The target is a cyclic nucleotide-binding domain from Chryseobacterium. Its site is a largely helical surface where leucines, phenylalanines and methionines lie among polar side chains, with strands and loops contributing at one side.

The target sequence is: MVSEKNLKIIENVIHLFDSHIYRKKEILMDIDQVHRDLFYIKKGVVRIFYYDEKAQDHTHWISSDHSFIALFSSVLSGKAVPFGIEVIEDNSEIFRLPYRELLELKSNNPEIQQFMEDLFAESLITMGSRLMDLQIKTTDQRYNDFVAAHPDWLQRINLGYIAGYLGMTQQQLSKVRAQQK

The starting design is a 74-residue minibinder: MTEDDKDPTFEGTVARTLRLFEAYDATRLAWRARGGDADDPELNALTNELLRDIDDELKRHGLSLGLPPDLRRN

Structure prediction before any mutation:
């Protein structure tokens, strides 16, 4: 999720980059390839996905309106990673920000340097907090917190993807939802 | 890659933290692939240690997960 400060900064910079309108199921980043682009979601929904040992698809993360998404390990290391990024909502407007171009802008713009540092810091905290929540929160707690944080996602996003995001099976999600009034 | 292990800058912290996230995910996936129970105390011990390692890395740059007391070192 992009902070309020960084939303203002990215809006000032966004004119330098191209956007495209995507349909559901379009792949932004294929699995097992090197990807050095960051994406800004002006409007829409995307997920990070991977395949298990039975070649079944799993959702690792979901991002939506006014947020940033990237495969940060691949962006920074230049190495292939076992994750991909897929658009999961029609009419998603997404800007592609090549990391090399951001680095070039950074050299002349302290504001861009600060934005990139804040974005990486926020991303690490967000990713780490998700892992902490998986360790210490019950499925009920994770579901309730999710509904509070993203009240619109249940109407926009396939339940199987949401279950993956919450670290539970779809059967567990159905049970938790049935127990809630 | 190995040079990132010693890099004291923010970039080094980012790289090492991302590798710890990968290790966390790999640990869970390998456990699941062996048919292991997601609530097994052995798995929890491994993933809790990785979570503490992640928090240690973040603290190098003044960031924190806010781990509960029972997960903190010392």
């Amino acid at each position: 999720m992009v902070s309020e400060k960084n939303l203002k900064i990215i809006e000032n910079v966004i004119h330098l980059f191209d956007s495209h309108i995507y349909r559901k199921k379009e792949i932004l980043m294929d699995i097992d390839q090197v990807h050095r682009d960051l994406f800004y979601i002006k409007k829409g929904v995307v997920r990070i996905f991977y395949y298990d040992e039975k070649a079944q698809d799993h959702t690792h993360w979901i991002s939506s309106d006014h947020s940033f998404i990237a495969l940060f390990s691949s962006v920074l290391s230049g190495k292939a990673v076992p994750f991909g990024i897929e658009v999961i909502e029609d009419n998603s407007e997404i800007f592609r920000l090549p990391y090399r171009e951001l680095l070039e802008l950074k050299s002349n713009n302290p504001e861009i340097q600060q934005f990139m540092e804040d974005l990486f810091a926020e991303s690490l905290i967000t990713m780490g907090s998700r892992l902490m929540d998986l360790q210490i929160k019950t499925t009920d707690q994770r579901y309730n917190d999710f509904v509070a944080a993203h009240p619109d996602w249940l109407q926009r996003i396939n339940l199987g993807y949401i279950a993956g995001y919450l670290g539970m099976t779809q059967q567990q999600l159905s049970k938790v939802r049935a127990q809630q009034k | 890659m190995t040079e990132d292990d010693k890099d004291p800058t923010f970039e080094g912290t980012v790289a090492r933290t991302l590798r710890l996230f990968e290790a966390y995910d790999a640990t869970r996936l390998a456990w699941r692939a062996r048919g292991g129970d997601a609530d097994d105390p052995e798995l929890n011990a491994l993933t809790n240690e990785l979570l503490r390692d992640i928090d240690d890395e973040l603290k190098r740059h003044g960031l924190s997960l806010g781990l509960p007391p029972d997960l903190r070192r010392n």

All structures and outcomes here are computed, so statements about binding describe the predicted quality of an interface and rest on no experiment.

At the start, F10, V14, T17, L18 and F21 on the binder's first helix meet a hydrophobic patch around target L124, while the second helix reaches target L131, M132 and Q135. Each trial alters the working design, meaning the best so far, and is compared with it. Substitutions carry forward only when the variant ranks higher.

Trial 1 combines D25T in the first helix with the loop substitutions G66I and L67I, and it ranks far lower. Binder T25 engages target H60, R130 and L134, where aspartate only grazed H60. However, the contact of binder L67 with target M132 disappears, neither isoleucine finds a steady partner, and the pose shifts. The loss cannot be assigned to any one substitution.

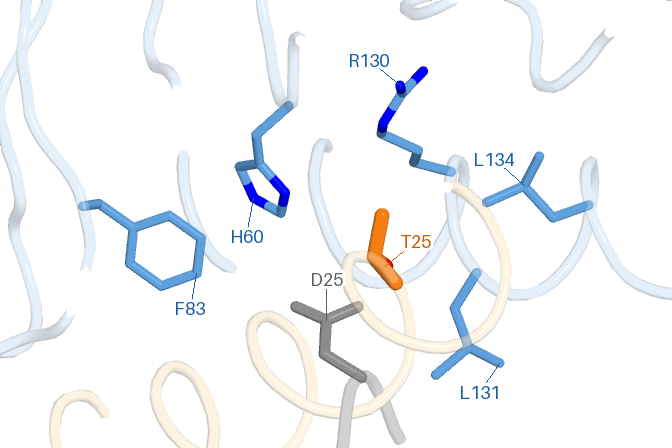
D25T is shown with the old side chain gray, the new one orange, and target H60, R130, L134 and their neighbours blue. Dashes in these pictures mark polar contacts in a single prediction; the text counts only contacts that most of the models share.

Trial 2 makes F10H, near the start of the first helix, and the variant is expected to be a much weaker binder. Phenylalanine rests against target E117, F120 and A121, whereas histidine only brushes E117. Histidine is also aromatic, but it is smaller and more polar, and probably covers this nonpolar surface poorly.

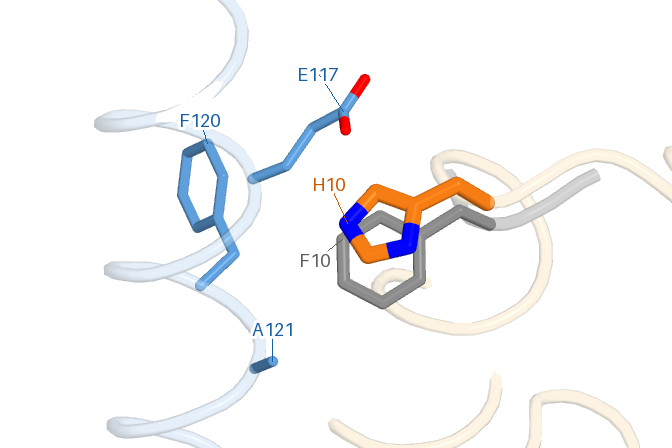
F10H is shown beside target E117, F120 and A121.

Trial 3 joins D25S with N44R and L51R in the second helix, and the design ranks far lower. Binder S25 makes only faint contact, and R44 gains a backbone hydrogen bond to target Q135. Binder R51 keeps leucine's contacts with target L131 and Q135 but loses M132. The pose shifts, taking binder L18 and F21 off target L124. A charge among hydrophobic neighbours at position 51 is a plausible cause, though it is not tested alone.

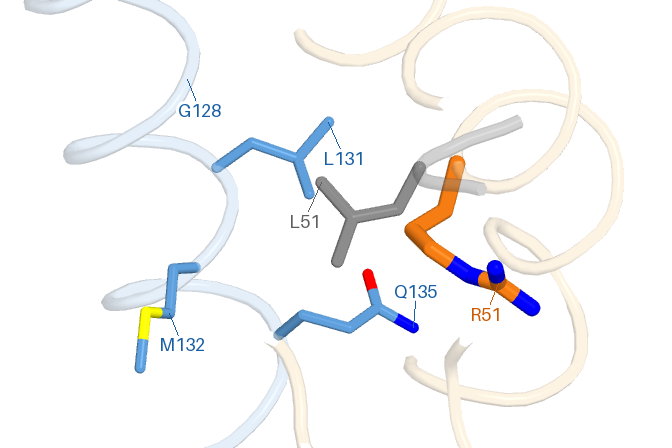
L51R appears with target G128, L131, M132 and Q135.

Trial 4 makes T17S in the first helix, which ranks higher and becomes the working design. Threonine lay against target L124, while serine, shorter by a methyl group, only skims L76, F120 and L124. The binder settles into a different pose, in which its F10 leaves target A121 and gains L103, K106 and Q113, although binder V14 and L18 give up some packing. The benefit seems indirect: a smaller side chain may let the helix seat its other residues better.

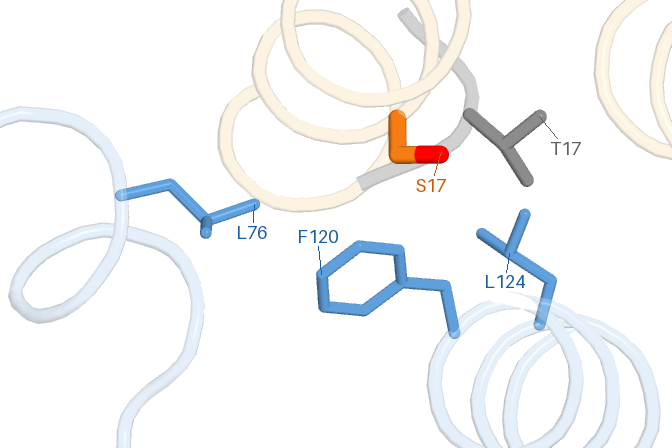
T17S is shown near target L76, F120 and L124, with the old binder laid onto the new pose.

Trial 5 makes Y24F in the first helix, giving what is expected to be a much weaker binder. Tyrosine lies against target M127 and L131, but phenylalanine holds no lasting contact. The pose moves, and binder F10 loses target L103, K106 and Q113. Only a hydroxyl group has been removed, and the tyrosine's packing contacts do not explain why it matters so much.

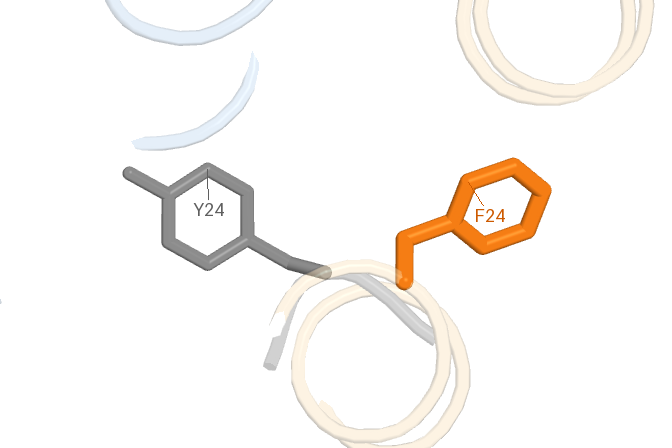
Y24F is shown with the old binder laid onto the new pose and no target residue near enough to draw.

In trial 6, R28G, farther along the first helix, leaves the ranking about the same. Arginine contacts target H60 and hydrogen bonds to its backbone, but also brings a positive charge close to target R130. Glycine retains only a trace of contact with H60. The lost interactions and the relief from repulsion may roughly cancel.

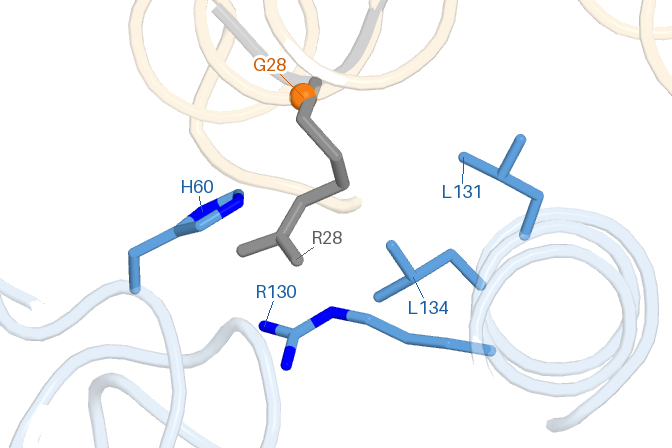
R28G appears among target H60, R130, L131 and L134.

Trial 7 combines F10T, V14F and R28Q, all in the first helix, and ranks lower. Binder F10 nestled among target L103, K106, Q113, M116, E117 and F120, whereas threonine scarcely reaches Q113 and E117. Binder F14 adds target Y99 and F120 to valine's contact with L76, and binder Q28 stays against target H60 without the hydrogen bond. Given trial 2, losing the ring at position 10 is the likeliest cause.

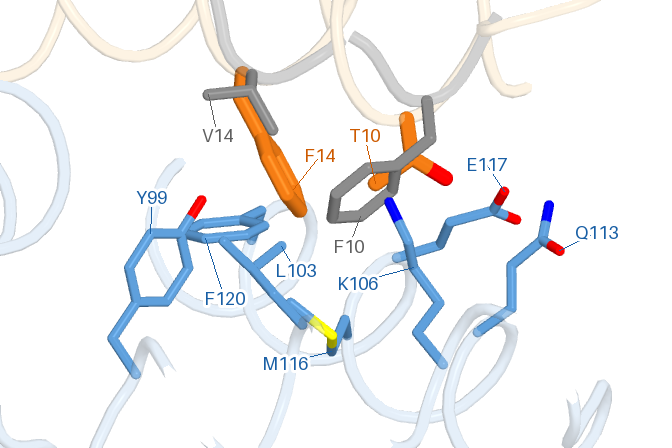
F10T and V14F are shown with target residues including Y99, L103, Q113, E117 and F120.

Trial 8 makes R32Q, late in the first helix, and ranks about level with the working design. Glutamine preserves arginine's contact with target Y50 but loses both the packing and the hydrogen bond with target H58. Those interactions apparently contribute little.

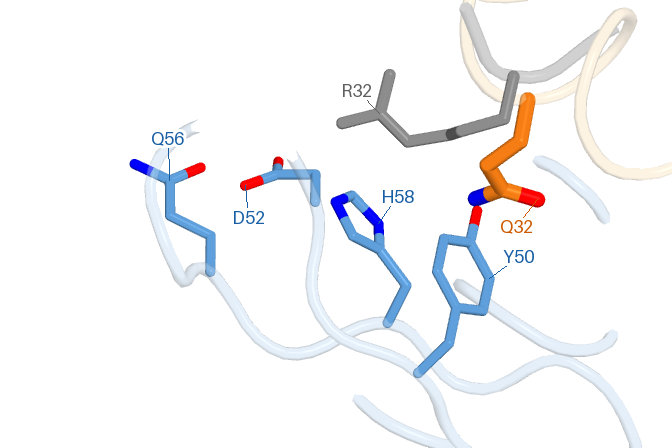
R32Q is shown near target Y50, D52, Q56 and H58.

Trial 9 brings together R28M, G36F and P41E, and the result is expected to be a stronger binder. Binder M28 lies along target H60, R130, L131 and L134, offering a long, flexible side chain without arginine's charge. In the loop between the helices, F36 reaches target L134 and G167, where glycine had no steady partner. Position 41, in the second helix, makes no lasting contact before or after. Binder Y24 also gains a hydrogen bond to target R130. Fuller hydrophobic coverage around target L134 probably helps, but the credit cannot be divided. All three substitutions join T17S in the working design.

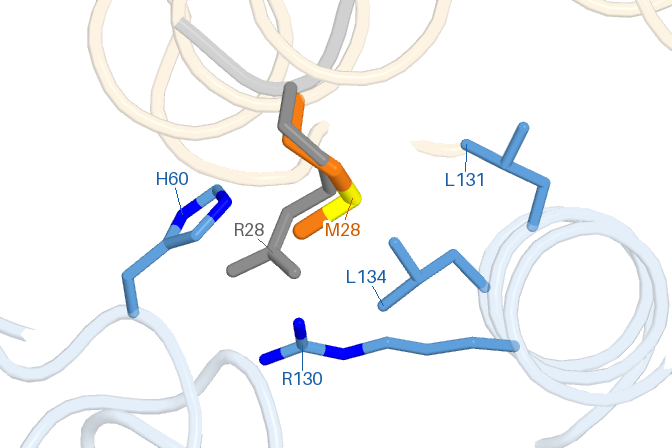
R28M is shown among target H60, R130, L131 and L134.

With S17H, Y24F and T47I, trial 10 ranks lower. Binder H17 presses on target F120 and L124, which serine only skimmed. Binder F24 keeps target M127 and L131 this time, but cannot hydrogen bond to R130. In the second helix, I47 retains threonine's contact with target L131 and loses Q135. The result agrees with the earlier preferences for a small residue at 17 and tyrosine at 24, without separating them.

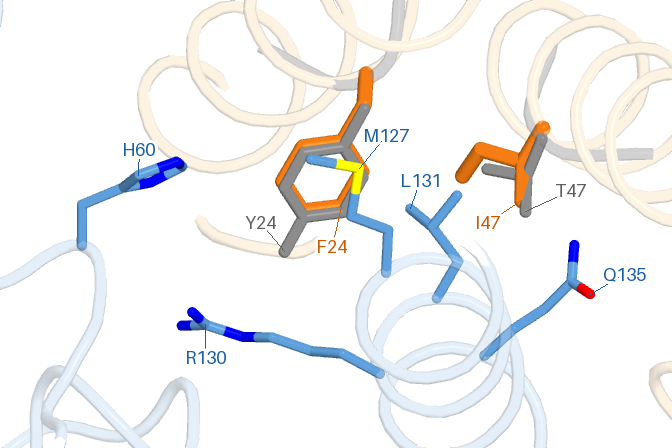
Y24F and T47I appear with target H60, M127, R130, L131 and Q135.

Trial 11 introduces S17N, E22Q and A38P, and predicted binding is essentially unchanged. Binder N17 makes firmer contact with target F120 than serine did, and position 22 stays at the fringe of target S73 and S77. In the loop, P38 loosens alanine's contact with target Q135. Serine is thus not the only acceptable residue at 17, at least in this combination.

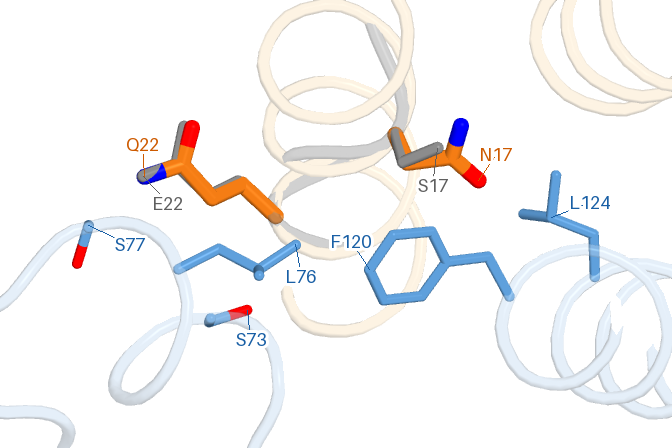
S17N and E22Q are shown with target S73, L76, S77, F120 and L124.

Trial 12 makes F10V, A38E and E57Q, and this variant is expected to be a weaker binder. Valine replaces the extensive packing of binder F10 with glancing contacts to target K106 and Q113. Binder E38 loses target Q135, while position 57 in the second helix remains marginal to target L124. Position 10 is again the main suspect, which suggests that a hydrophobic residue there also needs enough size to reach its partners.

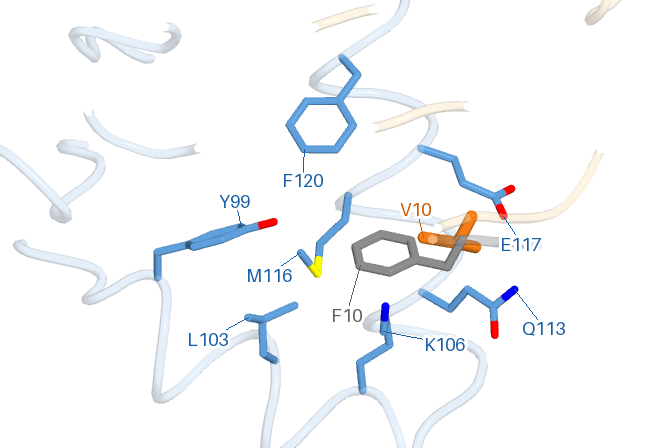
F10V is shown with target residues including L103, K106, Q113, M116 and F120.

In trial 13, L18F in the first helix ranks about the same. Leucine and phenylalanine both rest on target S73, L76 and S77. This partly polar patch seems to accommodate a larger ring without rewarding it.

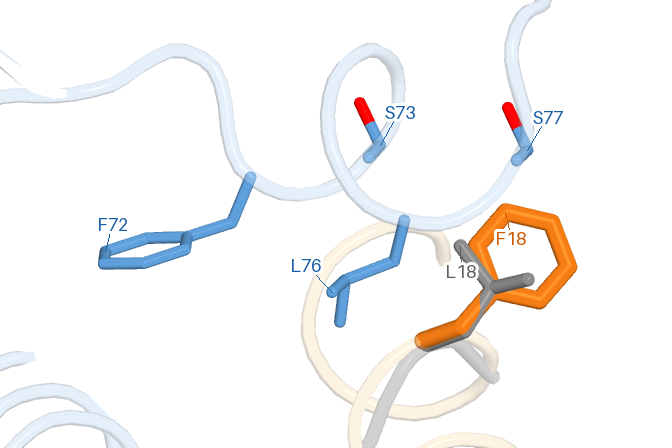
L18F appears beside target F72, S73, L76 and S77.

Trial 14 combines F21M, R32L and I54L, and the ranking hardly moves. Binder M21 keeps phenylalanine's hydrophobic partners, target F72, L76, F120, L124 and M127, and loses only S73 and S123. Binder L32 stays on target Y50 and adds H58, shedding both arginine's hydrogen bonds and its charge near target R130. Binder L54 meets target L124 as isoleucine did. Preserved nonpolar packing probably explains the tolerance. The hydrogen bond from binder Y24 to target R130 also disappears, so that bond alone is unlikely to account for the preference for tyrosine.

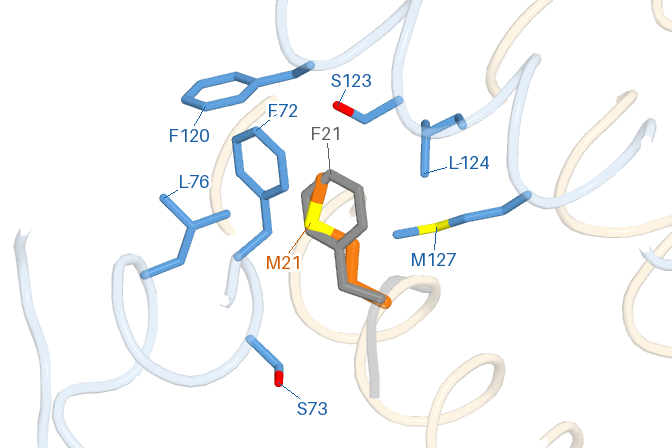
F21M is shown among target residues including F72, L76, F120, L124 and M127.

Trial 15 makes L51I, with little change in expected binding. Isoleucine loses leucine's contact with target G128 but holds L131 and M132. Set beside the arginine of trial 3, this suggests that hydrophobic character matters more here than exact branching.

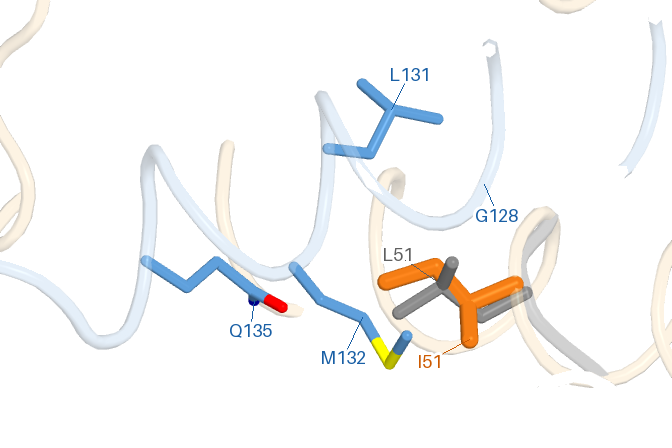
L51I is shown with target G128, L131, M132 and Q135.

Trial 16 places L18K, L20I and L29M in the first helix and ranks on a par with the working design. Binder K18 loses target S73 but still lies on L76 and S77, presumably through its aliphatic stem. Binder I20 keeps target L124, and binder M29 adds target P82 to leucine's contacts with Y50 and F83. Much the same surface stays covered, which may explain the even result.

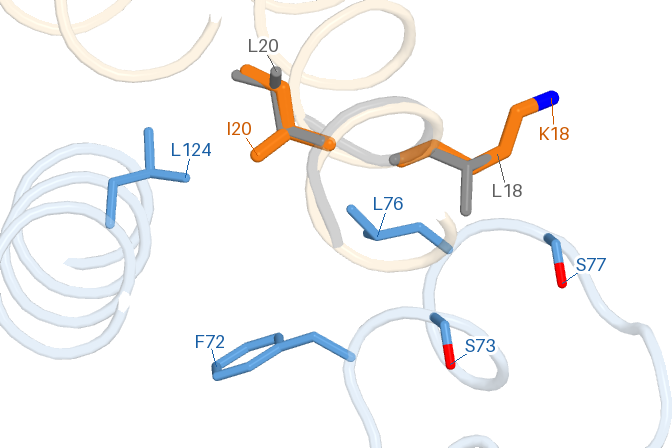
L18K and L20I appear with target F72, S73, L76, S77 and L124.

The best design overall is the one from trial 9, which carries T17S, R28M, G36F and P41E and is expected to be a much stronger binder than the start.

Its sequence is: MTEDDKDPTFEGTVARSLRLFEAYDATMLAWRARGFDADDEELNALTNELLRDIDDELKRHGLSLGLPPDLRRN

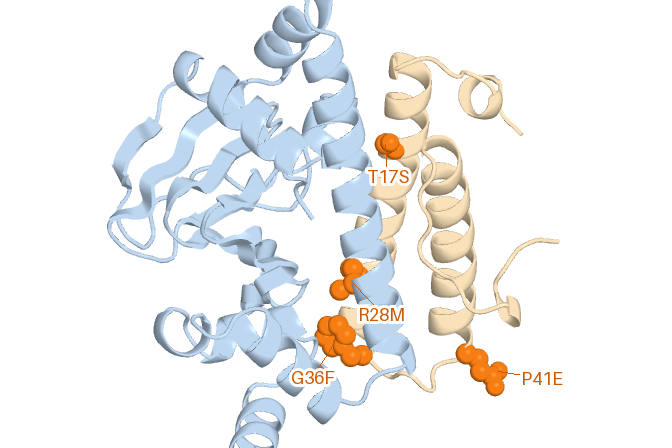
The whole final complex is shown with the target pale blue, the binder pale orange, and side chains that differ from the start as orange spheres.

For this target, the predictions favor broad hydrophobic coverage by both binder helices. The first helix does best with phenylalanine at 10, seated among target L103, M116 and F120, and tyrosine at 24, against target M127 and L131. Position 21 suits a large nonpolar side chain, either phenylalanine or methionine, while 17 favors serine over threonine. Methionine at 28 and phenylalanine at 36, introduced together, extend the coverage to target L134. On the second helix, leucine or isoleucine at 51 covers target L131 and M132, and binder N44 and N48 form hydrogen bonds to target Q135. Binder positions 18 and 32 accept varied chemistry.

The predictions argue against a smaller or more polar residue at binder position 10, against removing the hydroxyl at 24 and, less certainly, against a charge at 51. They also favor judging each substitution across the whole interface, since one methyl or hydroxyl group can change how the entire binder sits.